The target is a plasmid stabilization system protein from the unclassified Parcubacteria group, possibly just one domain: MAKWTIILSPLAIGHFNDLQPKQRQIIAHAIDRMHDNPFIGDVKALQGKEWKGRYRKRVGRFRIIFIPYQKILHIKISAIVMRSEQTYW

The starting binder is a nanobody, numbered sequentially rather than by an antibody scheme: EVQLLESGGGLVQPGGSLRLSCAASGRKIRDYNMAWFRQAPGKERELVSEITIIGRITYADSVKGRFTISRDNSKNTLYLQMNSLKPEDTAVYYCNARQLLLGGAVHYWGQGTLVTVSS

The two are predicted to dock like this:
């Protein structure tokens, strides 16, 4: 059974490590489930030319921004950002 | 590049316990998927346990319930607590840091530490 390989960008690693312990556990759980299917949950494709091919997954107050590479079954997480900051890149 | 130095190996009787340490330098272990591998004489190297960047932990079936992987990011050190040791656990144990890339991975290895389980 095929599973997705999850890669965090250097920026996303920093974001993850800066999370408070409780939020880090919640985000880690959400990322872990992406191994089976990254599109489960509150997932939408980002709009606009600069965001083409990028998705966001809402998890509580945060958004996980990611890029699926279907041919190799890889997911690159590019950022983990708080929703109130309205960072969509 | 990250450099890894294992310690804590030795001779122990069946049923005994050991704690392995892997001190890292040059880079922070929080940036890698960290793992323990082992290689018994005449056998292929096998994964024992892994802890990923996000903290997901896996164990080989042969060690589940007996071994515990952990890390201390502030000390830049990976641990393996080995309980209820059996003669079949005899091997050189290696610390591994893995950086995943699109379509591949880079591995960094320690020198290994010998664990011998024998009466």
């Amino acid at each position: 059974m095929a599973k997705w390989t999850i890669i965090l960008s250097p920026l996303a690693i920093g974001h993850f490590n800066d999370l408070q312990p409780k939020q880090r556990q919640i985000i880690a759980h959400a990322i872990d489930r992406m191994h089976d299917n990254p599109f489960i949950g509150d997932v939408k494709a980002l709009q606009g030319k600069e965001w083409k091919g990028r998705y966001r997954k809402r998890v509580g107050r945060f958004r996980i921004i990611f890029i699926p590479y279907q041919k190799i079954l890889h997911i690159k997480i590019s950022a983990i950002v708080m929703r109130s900051e309205q960072t969509y890149w | 590049e990250v450099q890894l130095l294992e310690s804590g190996g030795g001779l122990v009787q069946p049923g005994g316990s050991l704690r392995l340490s892997c001190a890292a330098s040059g880079r922070k272990i929080r940036d890698y998927n960290m793992a323990w591998f082992r290689q018994a004489p005449g056998k292929e190297r096998e994964l024992v346990s892994e802890i990923t960047i996000i903290g997901r932990i896996t164990y080989a079936d042969s060690v589940k319930g007996r071994f515990t992987i952990s890390r201390d990011n502030s000390k830049n050190t990976l641990y393996l607590q080995m309980n209820s040791l059996k003669p079949e656990d005899t091997a050189v144990y290696y610390c591994n840091a893995r950086q995943l890339l699109l379509g591949g991975a880079v591995h960094y290895w320690g020198q290994g530490t010998l664990v011998t389980v024998s009466s």

The target site combines helical residues such as I13, F16, N17, I31 and D32 with strand residues such as I7, L8, Y69 and H74, plus I72 in a loop. All structures and binding outcomes here are computed, not measured. Each step is compared with the parent, the best design so far.

## Step 1: positions 56 and 102

With R56->G and L102->F, the variant is predicted to bind far more weakly. In the parent, CDR2's R56 forms a salt bridge with target D32, and CDR3's L102 lies against target I7, Y69, I72 and H74. Glycine cannot supply that charge pair, and the variant has no reliable pose.

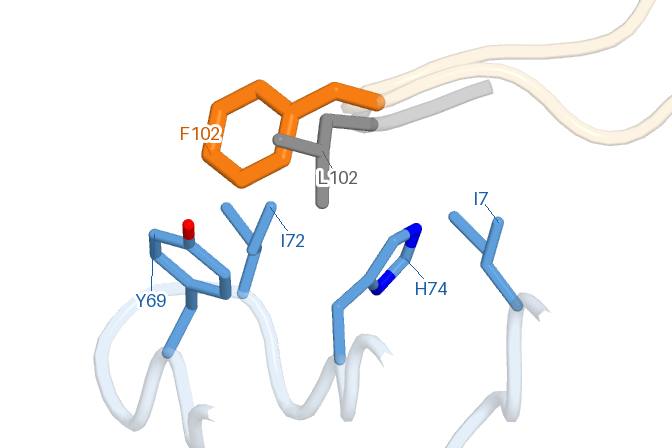
L102->F beside target I7, Y69, I72 and H74, with the old side chain gray, the new one orange and the target blue. Here and below, any dashes link polar atoms that lie close in one sampled model; the text goes by what most predictions agree on, which may be fewer bonds.

## Step 2: positions 54, 56 and 102

For I54->F, R56->T and L102->F, estimated affinity is far lower. CDR2's I54 normally nestles among target L8, F16, I31 and D32. Losing the neighboring salt bridge may matter, but without a dependable pose, neither phenylalanine can be judged separately.

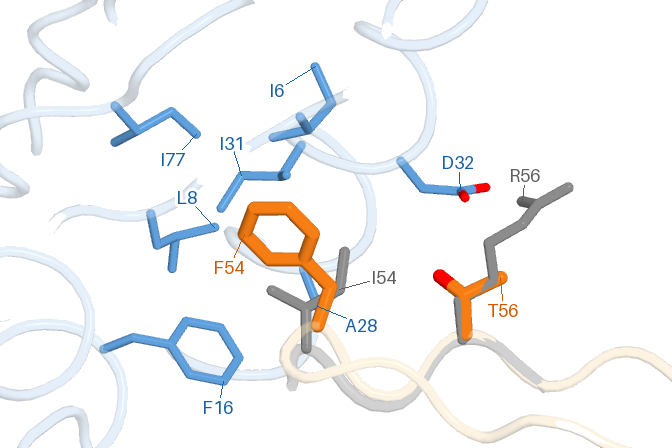
I54->F and R56->T on the parent's pose, near target L8, F16, I31 and D32.

## Step 3: positions 32, 54 and 102

Y32->F, I54->V and L102->E greatly destabilize the predicted complex, leaving its pose uncertain. Binder Y32, in CDR1, has no persistent target contact. Valine offers the hydrophobic patch less surface, and glutamate puts charge where leucine was packing, so either could hurt.

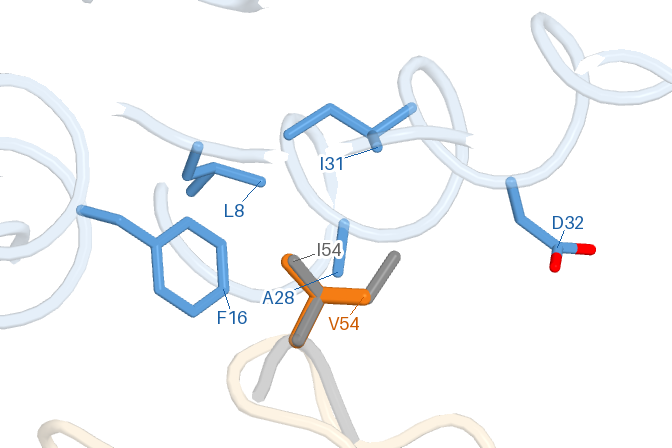
I54->V beside target L8, F16, A28, I31 and D32.

## Step 4: positions 100 to 102

L100->I, L101->R and L102->Y sharply reduce predicted binding. The parent's three CDR3 leucines all reach target I7, though L101 only grazes it. Changing their shapes and adding charge may disturb the loop, but no clear pose emerges to confirm that.

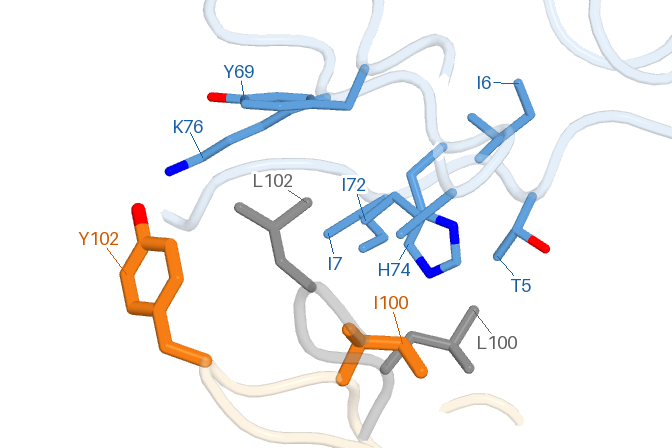
L102->Y and L100->I on the parent's pose, near target I7, Y69 and H74.

## Step 5: positions 102 and 103

When L102->P and G103->W are introduced, the modelled complex is much weaker, with no settled pose. The parent's G103 backbone hydrogen-bonds to target H74. Proline and tryptophan both restrict the backbone, which could put that bond out of reach.

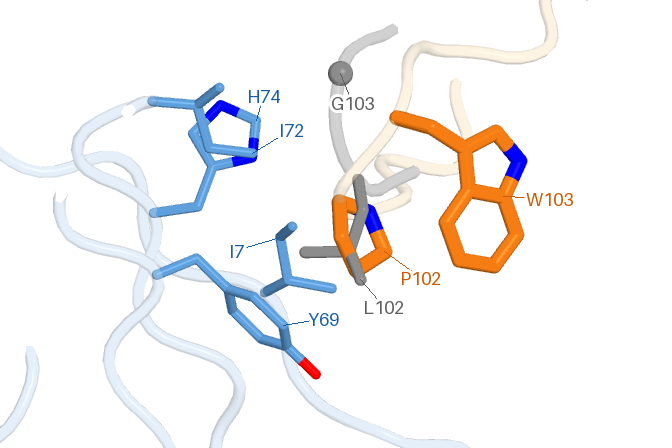
L102->P and G103->W beside target I7, Y69, I72 and H74.

## Step 6: positions 101 to 103

With L101->Y, L102->D and G103->E, the binder is expected to bind far worse and cannot be placed reliably. Two carboxylates plausibly suit the largely nonpolar surface around target I7, Y69 and I72 poorly.

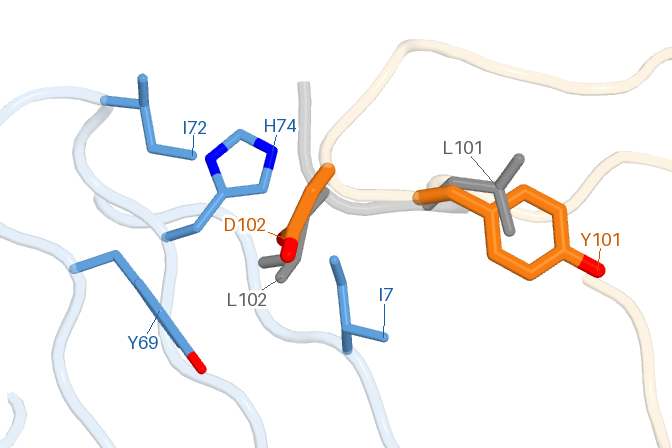
L102->D and L101->Y on the parent's pose, near target I7, Y69, I72 and H74.

## Step 7: positions 56, 100 and 102

Against the parent, the R56->Y, L100->M and L102->I variant is predicted to bind more weakly. The CDR3 swaps stay hydrophobic, but tyrosine cannot form a salt bridge with target D32. The pose is too uncertain to apportion blame.

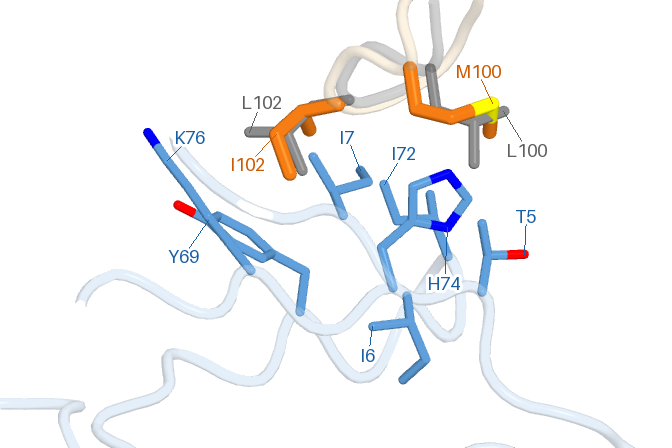
L102->I and L100->M near target I7, Y69, I72 and H74.

## Step 8: positions 30, 56 and 101

Affinity with R30->H, R56->S and L101->W is estimated to be far lower, and no firm pose appears. Binder R30 only brushes target I13 and N17, and L101 is similarly peripheral, making the lost R56 salt bridge the likeliest cause.

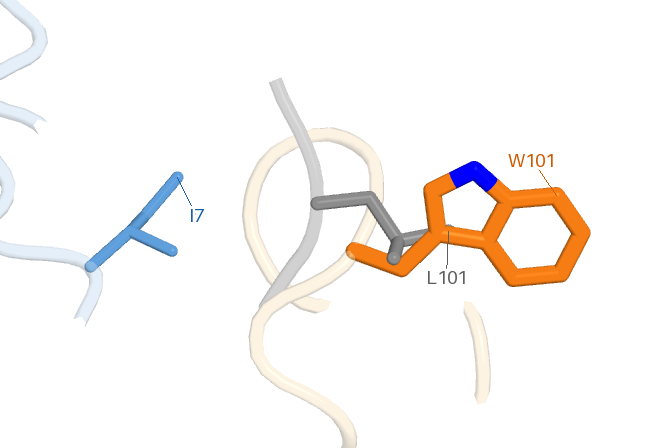
L101->W on the parent's pose, beside target I7.

## Step 9: positions 53, 56 and 101

I53->L, R56->N and L101->D strongly destabilize the computed complex. CDR2's I53 rests on target I13, and leucine keeps its chemistry while moving the branch point. Asparagine again removes the charge opposite target D32, though the unresolved pose leaves the cause open.

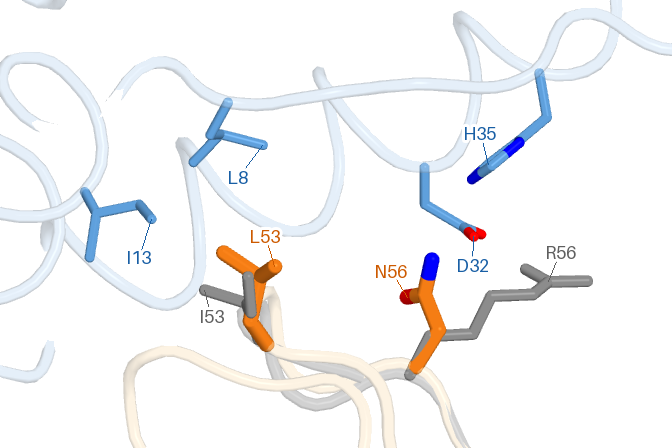
I53->L and R56->N on the parent's pose, near target I13, D32 and H35.

## Step 10: positions 30 and 100

R30->S and L100->S improve predicted binding, and both carry forward. S30 gains a backbone hydrogen bond to target N17, perhaps because a smaller residue lets CDR1 approach. Meanwhile S100 only skims target I7, L102 leaves it, and R56 gains packing against target H35. The interface seems to trade strand contacts for helix contacts.

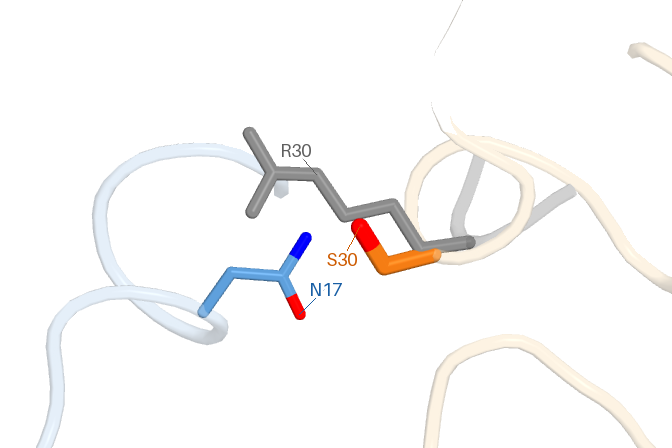
R30->S beside target N17.

## Step 11: positions 30, 32 and 54

Introducing S30->N, Y32->F and I54->W makes the predicted complex far weaker, without a trustworthy pose. The parent's S30 bonds to target N17, its I54 fills the hydrophobic patch, now including target A28, and its Y32 makes no lasting contact. This step cannot separate the three swaps.

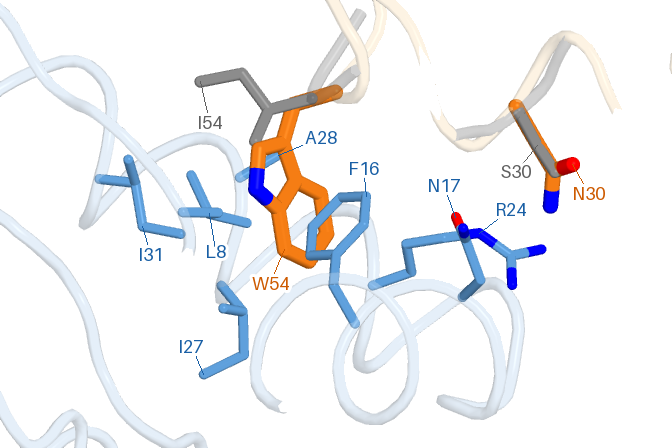
I54->W and S30->N on the parent's pose, near target F16, N17, A28 and I31.

## Step 12: positions 30, 31 and 106

With S30->N, D31->N and V106->R, the binder is expected to bind better and becomes the parent. N30 keeps the backbone hydrogen bond and adds packing against target N17, a plausible source of the gain. Binder N31 still only grazes target I13 and N17, and R106 has no regular contact, although both swaps shift the charge.

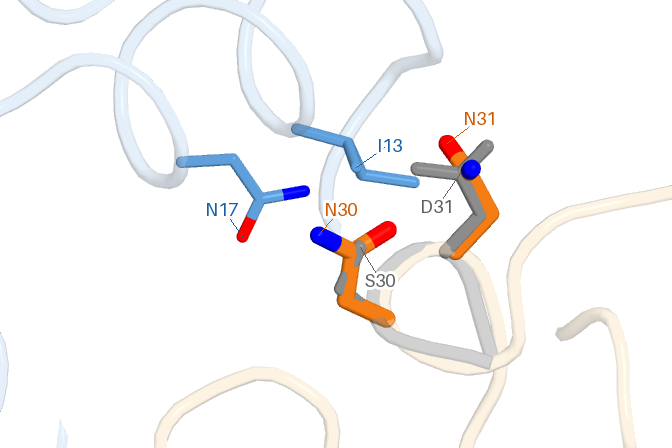
S30->N and D31->N beside target I13 and N17.

## Step 13: positions 30, 32 and 33

The N30->R, Y32->F and N33->D variant is predicted to bind more weakly than the parent. Arginine gives up the hydrogen bond and packing with target N17, returning to the glancing contact it had originally. Binder positions 32 and 33 stay off the interface, so any effect there is probably indirect.

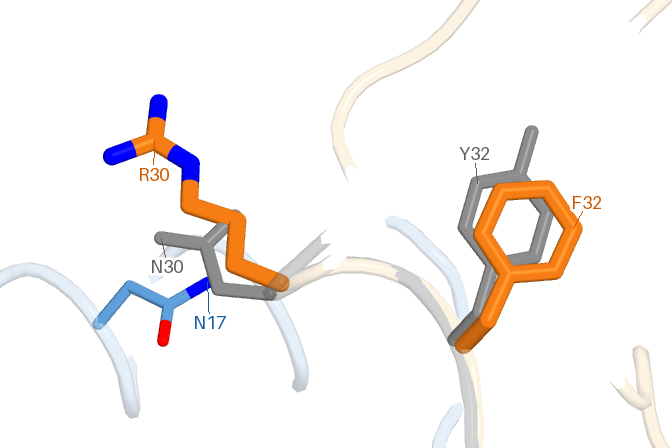
N30->R and Y32->F, with target N17.

## Step 14: positions 29, 54 and 101

For I29->V, I54->W and L101->E, estimated affinity is higher, so all three are kept. W54 retains isoleucine's contacts and also reaches target I6, suggesting the indole fills the patch better. V29 has no steady contact, and E101 only brushes target I7.

Both S30->N and I54->W have now appeared in improved designs. That casts suspicion on Y32->F in step 11, though the background differs.

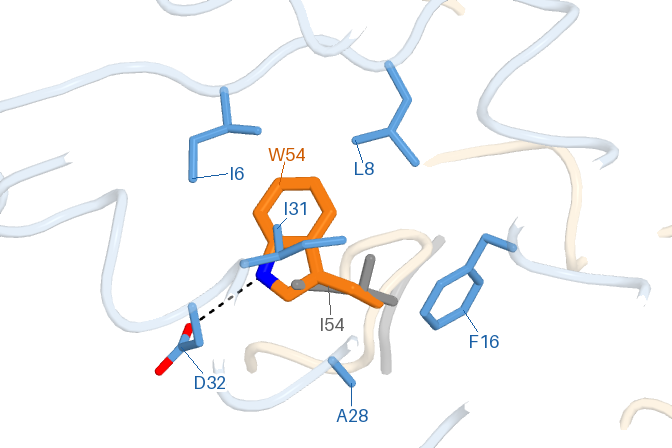
I54->W among target I6, L8, F16, A28, I31 and D32.

## Step 15: positions 53 and 102

I53->V and L102->K heavily destabilize the modelled complex. V53 still meets target I13, but K102 loses leucine's packing on target Y69 and H74, and W54 loses contact with target D32. Lysine is the stronger suspect, since its charge may favor solvent over those rings.

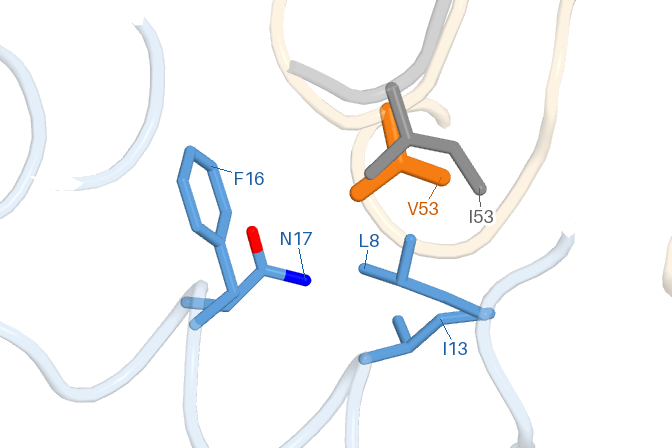
I53->V near target L8, I13, F16 and N17.

## Step 16: positions 30, 56 and 101

N30->L, R56->H and E101->F greatly reduce predicted binding and leave no convincing pose. The parent's R56 pairs with target D32 and hydrogen-bonds to target H35. Shorter, mostly neutral histidine probably cannot do both, and L30 may also disrupt the contact with target N17.

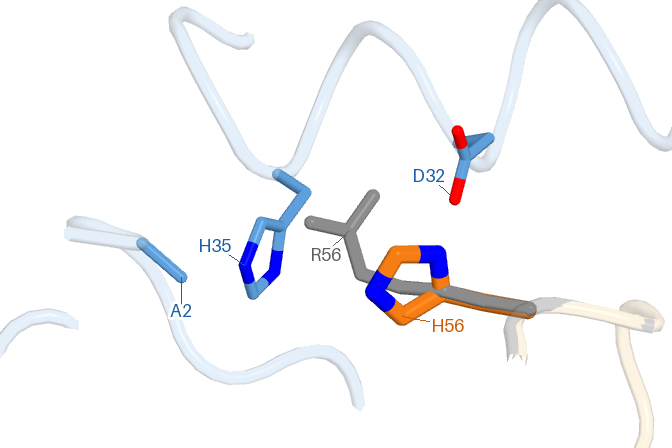
R56->H on the parent's pose, near target D32 and H35.

## Step 17: positions 31 and 100

When N31->I and S100->L go in, the computed complex is far weaker and its pose unclear. Both parent residues touch the target only lightly, and leucine sat against target I7 in the starting design, so the contacts do not explain this result.

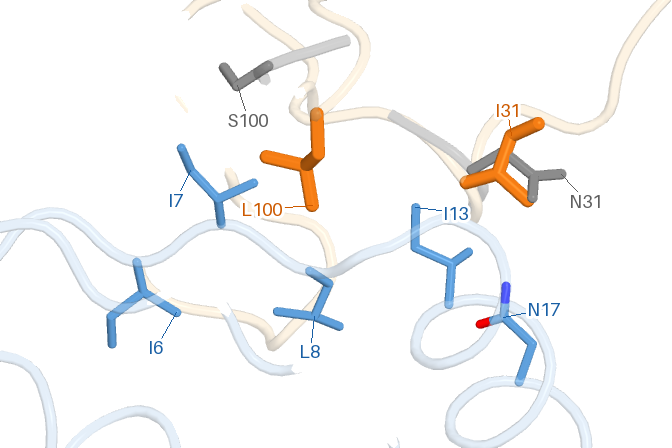
S100->L and N31->I on the parent's pose, near target I7, I13 and N17.

## Step 18: positions 30, 100 and 102

With N30->T, S100->T and L102->Y, the binder is expected to bind far worse. T30 keeps the backbone bond to target N17 but loses the packing, while T100 gains packing on target I7. Y102 leaves target Y69 and H74 and only grazes K76. The pose shifts, perhaps because tyrosine fits poorly in leucine's place.

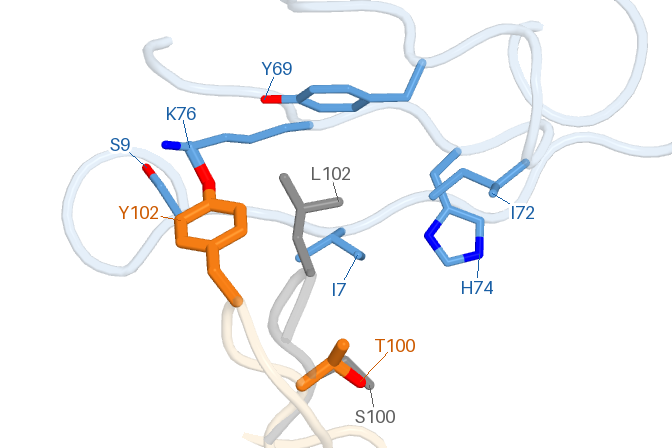
L102->Y and S100->T near target I7, Y69, H74 and K76.

## Overall design and target preferences

The best design comes from step 14: EVQLLESGGGLVQPGGSLRLSCAASGRKVNNYNMAWFRQAPGKERELVSEITIWGRITYADSVKGRFTISRDNSKNTLYLQMNSLKPEDTAVYYCNARQSELGGARHYWGQGTLVTVSS

It carries I29->V, R30->N, D31->N, I54->W, L100->S, L101->E and V106->R. It is predicted to bind far better than the start, with a moderately confident interface.

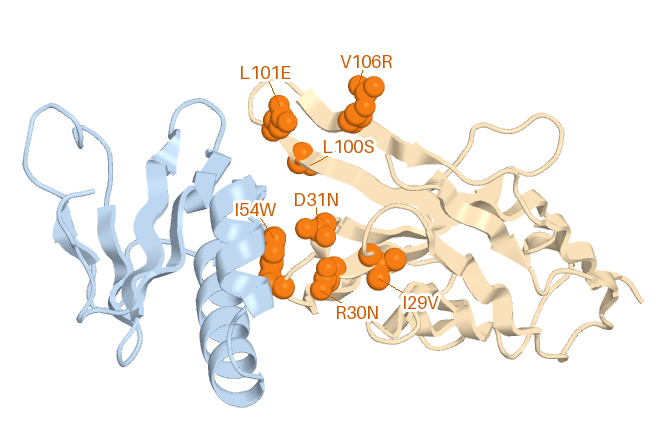
The final complex, with the target pale blue, the binder pale orange and changed side chains as orange spheres.

No swap was tested alone, so these preferences are inferences. In CDR2, the predictions favor tryptophan at 54 against target I6, L8, F16, A28, I31 and D32, hydrophobic I53 on target I13, and arginine at 56 for target D32 and H35. In CDR1, they favor a compact polar residue at 30, preferably asparagine, against target N17. In CDR3, they favor leucine at 102 on target Y69 and H74, while 100 and 101 can be polar.

They argue against replacing R56 or L102, even with another hydrophobe at 102, since every variant doing so falls behind its parent. Binder Y32 and G103 also look best left alone, on thinner evidence.